Client: The target is a DUF1018 domain-containing protein: MQIKATKSKCYYNRKRNSKRSSWSKSIIRREIVMSKRDSYAVFFALLKRMPGATKEDLVDQWTGGRTSSLKEMTDREYNQMISALRSQVDNLEEKKKARSAVLRQFQLYGIDTTDWDAVDRFCASPRIAGKAFRHLSIAELKTLRVKMLSIRNKAERVDEAKRRLEIAETQTKGQMPS

The starting design is a 65-residue minibinder: MPKSKEEILAEIWEEMRRQQGIYPDPSENSLSYFIMRNYLRREARKLGLSEEEFEALFERFLRSQ

Computed backbone of the complex, before any changes:
């Protein structure tokens, strides 16, 4: 049995998920990234994906009101800002995806998804989610998507079974025309 | 019948929440709160609201969500 040296700052096995190998490489990358020039394209790409955000407001926020110029940020301020912006973009895009996936399930179930009142009423039913669609969190949206797949799959199996019974009854009785 | 400045701002708040999926939640995501607050502040200034009037309205919007 081989005992591997454990370094506390790495924490690979103590954090206990497969992304820890990925985060070790990511953390090394962040610690090595020293130049703001390497990251300016990243900033503007992130900014375009955050409706309502402006460079001036963000830079002012992360510098504590000292400047609104990217050039005048310290490397720490800039890297902290970029990290926060990446998380925000991921969160916004994850929520849009989760909402769209649920709305597709509603649409396939027969709900008019162009009618927000109908969407909210359906979603508020205790059997569906117990609250209006507009109030669902990402976690609740993901749970509801899975639930809707199950509801739809069950309904399709029941309908198929009914069709098979109807066909069998017609074939049996239709052979006795008298 | 003309809409009040509050009604106009409330429509912008709801549209931003609906279309773009931005949901300010001060307990979970302060960056979403910051972005939404500054965007709405700029729209409030276009409507002629004072900073104090804007802050009161924004607090009401947060409580009502």

How does it sit?

Consultant: Every structure and binding verdict here comes from computation, not experiment. On the binder's second helix, Leu31, Phe34, Ile35, Asn38, Tyr39 and Arg42 cover the target's Gly52 loop and neighbouring helices. The end of the first helix and the connecting loop reach target Pro51, Gln88, Leu92, Arg99 and Trp116. This design is the current lead, and each step substitutes residues in whichever binder holds that place.

Client: What is your verdict on glutamine in place of Asn29, histidine in place of Phe34 and phenylalanine in place of Ile35?

Consultant: Unfavourable; predicted binding falls sharply, and no reliable pose emerges. Asn29 hydrogen-bonds to target Gln88, Phe34 rests on target Asp57, Leu58 and Gln61, and Ile35 covers target Gly52 and Ala53. Disturbing any of these could be responsible.

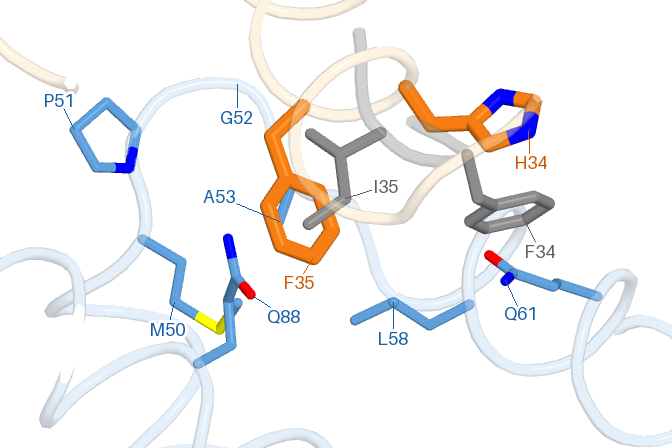
Phe35 and His34 near target Gly52, Ala53, Leu58 and Gln61, with old side chains gray, new ones orange and target residues blue. These views use one predicted model apiece and draw its polar contacts as dashes; only those that persist from model to model count as bonds in the text.

Client: With histidine in place of Phe34 and glutamate in place of Tyr39, does binding drop?

Consultant: Yes, steeply in the prediction, leaving the pose uncertain. Tyr39 lies against target Gly52. Glutamate gives up that ring and may be repelled by nearby target Asp57, though His34 could also contribute.

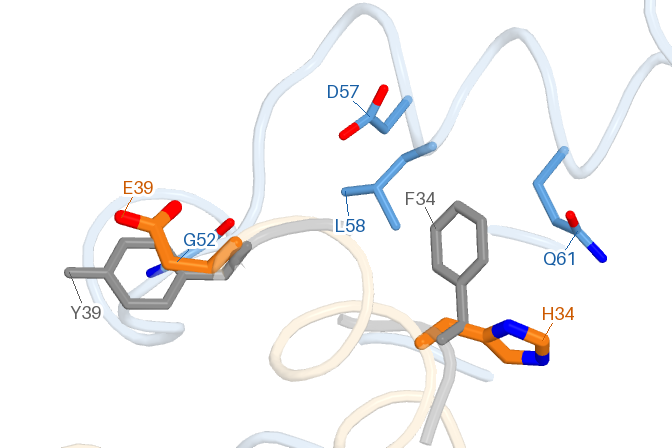
His34 and Glu39 overlaid on the lead's pose, near target Gly52 and Asp57.

Client: Do tryptophans in place of Gly21 and Tyr23, with glutamine in place of Phe34, leave binding unchanged?

Consultant: No, modelled binding goes down. Trp21 gains contact with target Pro51 and Gly52, but Trp23 only grazes target Arg134, and Gln34 keeps little of phenylalanine's packing. The binder shifts, pulling Arg18 off target Trp116 and Gln20 off target Pro51.

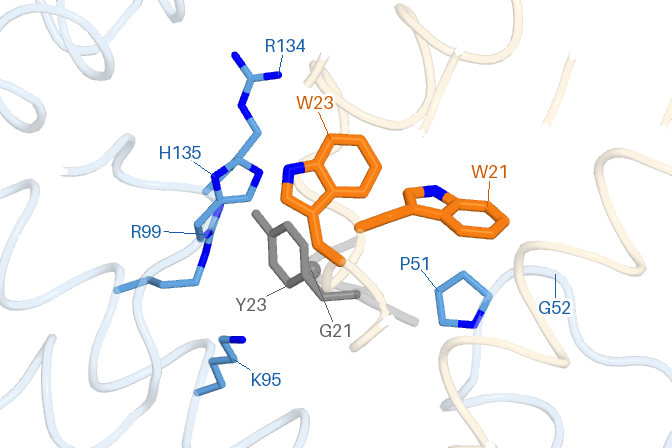
Trp21 and Trp23 with target Pro51, Gly52 and Arg134.

Client: How would you classify isoleucine in place of Tyr39 with lysine in place of Arg42?

Consultant: Strongly detrimental to predicted affinity, with no dependable pose. Arg42 both salt-bridges target Asp57 and hydrogen-bonds to the backbone of target Gly52. Lysine keeps the charge but may not bridge both, and Tyr39's ring disappears too.

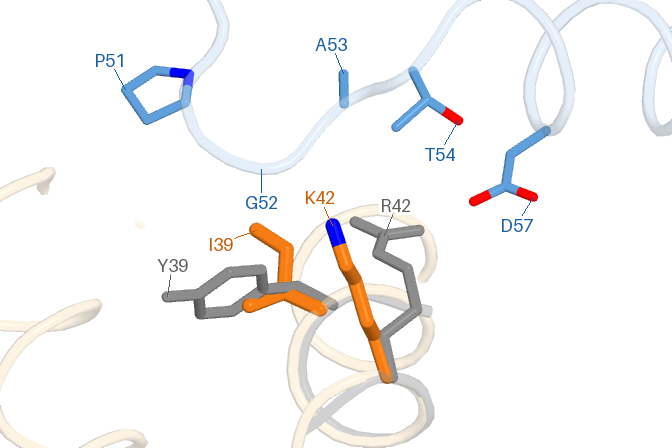
Lys42 and Ile39 overlaid on the lead's pose, beside target Gly52 and Asp57.

Client: Do arginine in place of Gln20 and threonine in place of Ser32 make a better binder?

Consultant: No, a worse one, as computed. Arg20 adds a hydrogen bond to target Pro51's backbone, and Thr32 adds one to target Gln88. But the binder moves and Arg42 loses its bond to target Gly52, which may outweigh both gains.

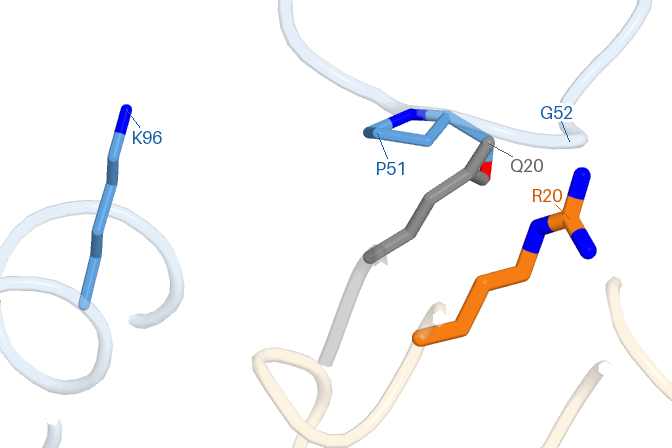
Arg20 near target Pro51 and Gly52.

Client: Your verdict on tyrosines in place of Leu31 and Phe34?

Consultant: Unfavourable; expected binding plunges, and the pose is unresolved. Leu31 nestles against target Trp62 and Gln88. A larger ring may not fit there, and both substitutions bring hydroxyls that need partners if buried.

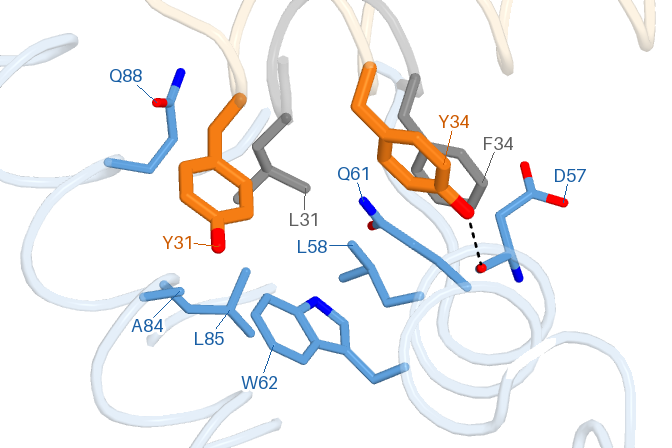
Tyr31 and Tyr34 among target Leu58, Gln61, Trp62 and Gln88.

Client: Does binding drop with methionine in place of Tyr23, aspartate in place of Asn29 and glutamate in place of Leu31?

Consultant: Yes, the prediction drops heavily and offers no credible pose. Tyr23 makes only marginal contact, so I suspect the acids: one alters target Gln88's hydrogen-bond partner, and the other puts charge at a hydrophobic contact with target Trp62.

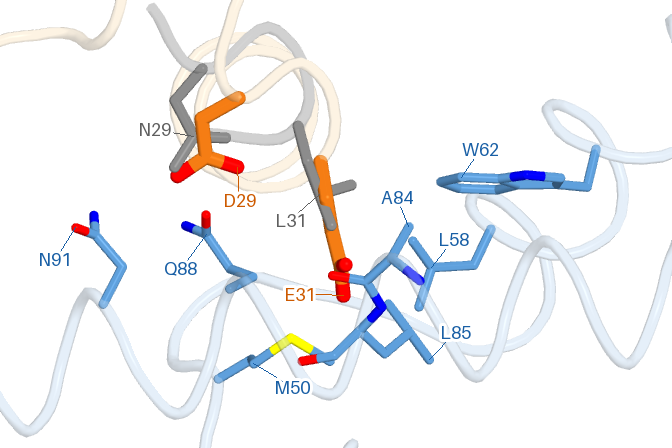
Glu31 and Asp29 overlaid on the lead's pose, near target Trp62 and Gln88.

Client: Is binding unchanged by alanine in place of Met16, arginine in place of Asn29 and valine in place of Ile35?

Consultant: No, predicted binding goes far down, without a settled pose. Met16 only brushes target Pro51. Arginine may overshoot Asn29's bond to target Gln88, while valine offers less surface to target Gly52 and Ala53.

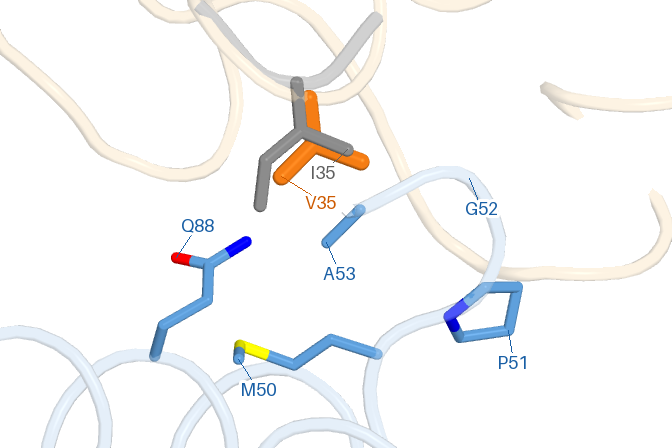
Val35 overlaid on the lead's pose, by target Gly52 and Ala53.

Client: Classify isoleucine in place of Leu31 with glycine in place of Phe34.

Consultant: Severely detrimental in the model, which cannot place the binder reliably. Glycine removes the side chain covering target Leu58 and tends to loosen helices. Isoleucine branches differently from leucine and may meet target Trp62 less well.

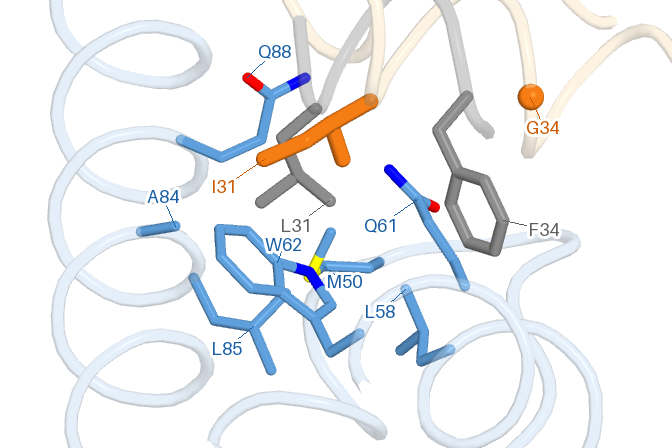
Ile31 and Gly34 facing target Leu58, Gln61 and Trp62.

Client: Do threonine in place of Ile22 and histidine in place of Tyr23 improve the binder?

Consultant: No, it is predicted to be much worse, with a doubtful pose. In the binder's loop, Ile22 makes a hydrophobic contact with target Leu92, which smaller, polar threonine may weaken. His23's share is unclear.

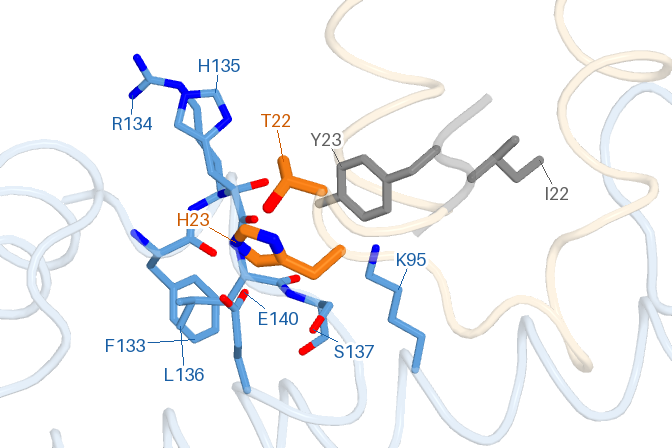
His23 and Thr22 overlaid on the lead's pose, near target Lys95, Arg134 and His135.

Client: What about leucine in place of Arg17 and phenylalanine in place of Leu31?

Consultant: Unfavourable; computed binding collapses, with no trustworthy pose. Arg17 scarcely reaches target Arg134, which points suspicion at Phe31. Hydrophobicity alone may not suffice beside target Trp62 if the shape differs.

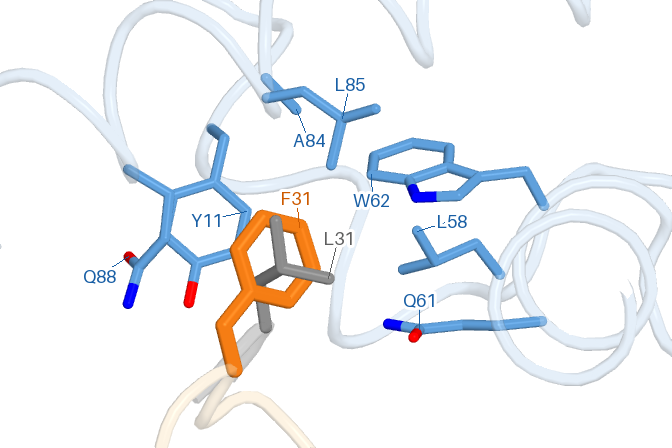
Phe31 among target Trp62, Leu85 and Gln88.

Client: Judge asparagine in place of Gln20, leucine in place of Ile22 and alanine in place of Ser32: does binding drop?

Consultant: No, predicted binding holds about steady, although the pose shifts. Asn20 leaves target Pro51, while Leu22 keeps target Leu92 and adds Lys96. Ala32, like serine, only skims target Gln88. Loss and gain may cancel, and the current lead stays.

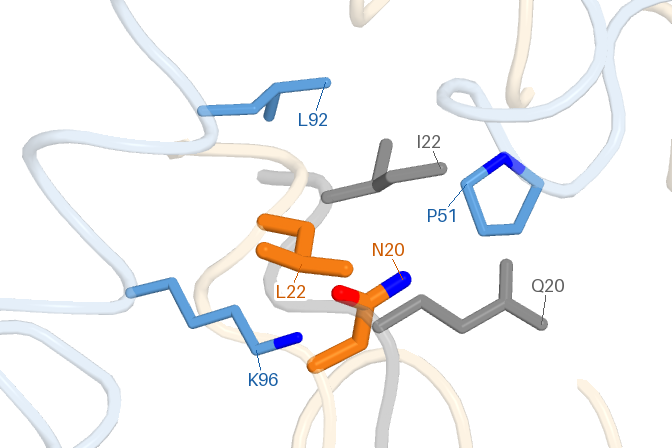
Asn20 and Leu22 with target Pro51, Leu92 and Lys96.

Client: Do aspartate in place of Arg18, asparagine in place of Leu31 and phenylalanine in place of Ile35 leave binding unchanged?

Consultant: No, modelled binding goes down a long way, and no firm pose appears. Short aspartate probably loses Arg18's packing on target Trp116, Asn31 turns a hydrophobic contact polar, and Phe35 may crowd target Gly52.

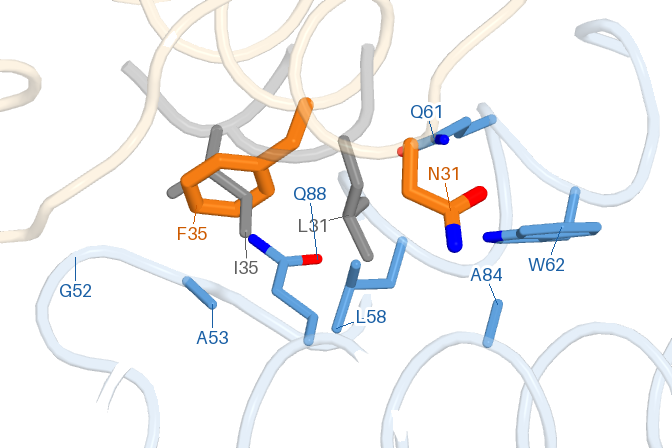
Phe35 and Asn31 near target Gly52, Ala53 and Trp62.

Client: How do you class valine in place of Gly21, phenylalanine in place of Ile22 and tyrosine in place of Ile35?

Consultant: Very detrimental to expected affinity, with the pose undetermined. Valine may restrict the binder's loop, and position 35 again presses a ring toward target Gly52 and Ala53. Phe22's effect on the target Leu92 contact cannot be separated out.

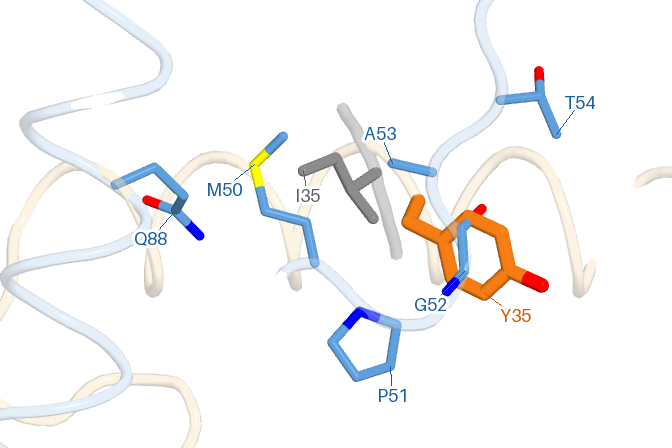
Tyr35 overlaid on the lead's pose, against target Gly52 and Ala53.

Client: Do leucine in place of Arg17, tyrosine in place of Phe34 and asparagine in place of Arg42 make a better binder?

Consultant: No, a far worse one by prediction, lacking a convincing pose. Short, neutral asparagine cannot reproduce Arg42's salt bridge to target Asp57. The other two substitutions have each appeared in a poor variant already, so blame is uncertain.

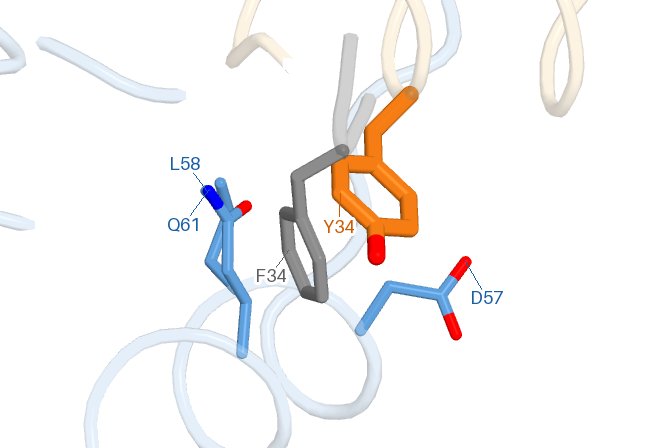
Tyr34 beside target Asp57, Leu58 and Gln61.

Client: Your verdict on tyrosines in place of Arg18 and Ile22?

Consultant: Favourable; predicted binding goes up, and this becomes the current lead. Tyr18 keeps the backbone hydrogen bond to target Arg99 and the Trp116 contact, and extends to target Phe133 and Arg134. A neutral ring plausibly suits this aromatic, positive patch better than arginine does. Tyr22 retains target Leu92 and adds a hydrogen bond to target Pro51's backbone. Either or both may be helping.

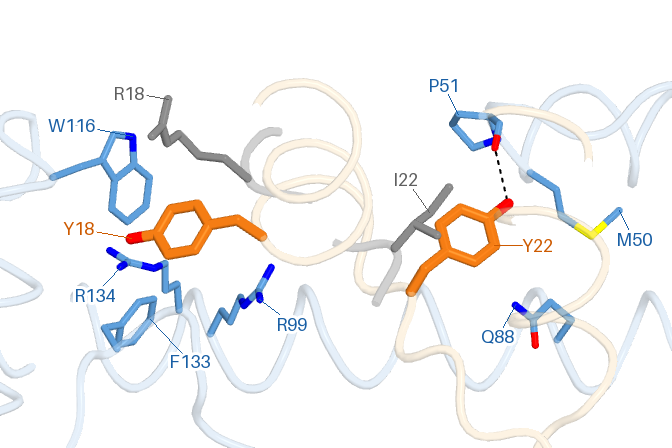
Tyr18 and Tyr22 with target Pro51, Arg99, Trp116, Phe133 and Arg134.

Client: On that lead, does binding drop with asparagine in place of Gln20, methionine in place of Phe34 and isoleucine in place of Met36?

Consultant: No, it climbs greatly in the prediction, so these substitutions carry forward. Asn20 hydrogen-bonds to target Pro51's backbone. Met34 keeps target Asp57 and Gln61 but leaves Leu58, and position 36 makes no lasting contact before or after.

As the binder shifts, Gln19 meets target Pro51 and Gly21's backbone bonds to target Lys95. Tyr22 trades its Pro51 bond for packing on target Arg134, and Leu31 loses target Ala84 and Leu85. Flexible methionine may permit this reseating, but no substitution is isolated, and Asn20 earlier belonged to a neutral step.

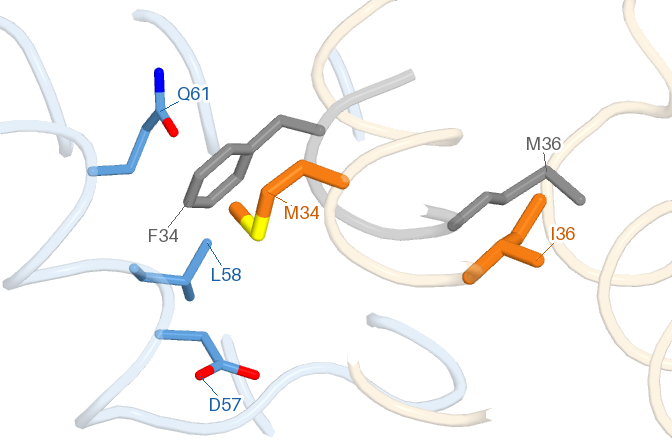
The Met34 and Ile36 substitutions, with target Asp57, Leu58 and Gln61.

Client: Which design is best overall?

Consultant: That one, with Tyr18, Asn20, Tyr22, Met34 and Ile36. It has a confidently modelled interface and far better predicted binding than the start: MPKSKEEILAEIWEEMRYQNGYYPDPSENSLSYMIIRNYLRREARKLGLSEEEFEALFERFLRSQ

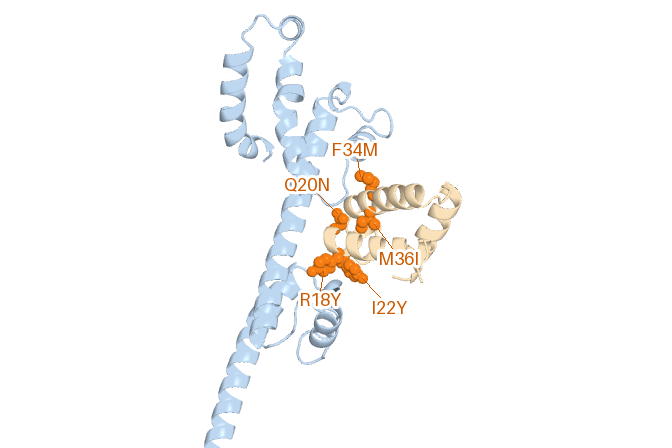
The final complex, with the target pale blue, the binder pale orange and changed side chains as orange spheres.

Client: So what does this target want?

Consultant: The predictions favour keeping the binder's second-helix contacts: Leu31 on target Trp62, Ile35 and Tyr39 over the Gly52 loop, and Arg42 bridging that loop and target Asp57. Position 34 suits a nonpolar side chain, methionine in the best design. Asn29 and Ser32 supply short hydrogen-bonding groups for target Gln88, as Asn38 does for target Asp57.

Around the first helix's end, they favour tyrosines at 18 and 22 against the target's Trp116 and Arg134 region, with binder Glu14 salt-bridging that arginine. Asn20 and Gly21 provide hydrogen bonds to target Pro51 and Lys95.

They disfavour replacing Leu31 or Arg42, rings at 35, and polar residues or glycine at 34. Since substitutions always come in groups, these preferences remain inferences.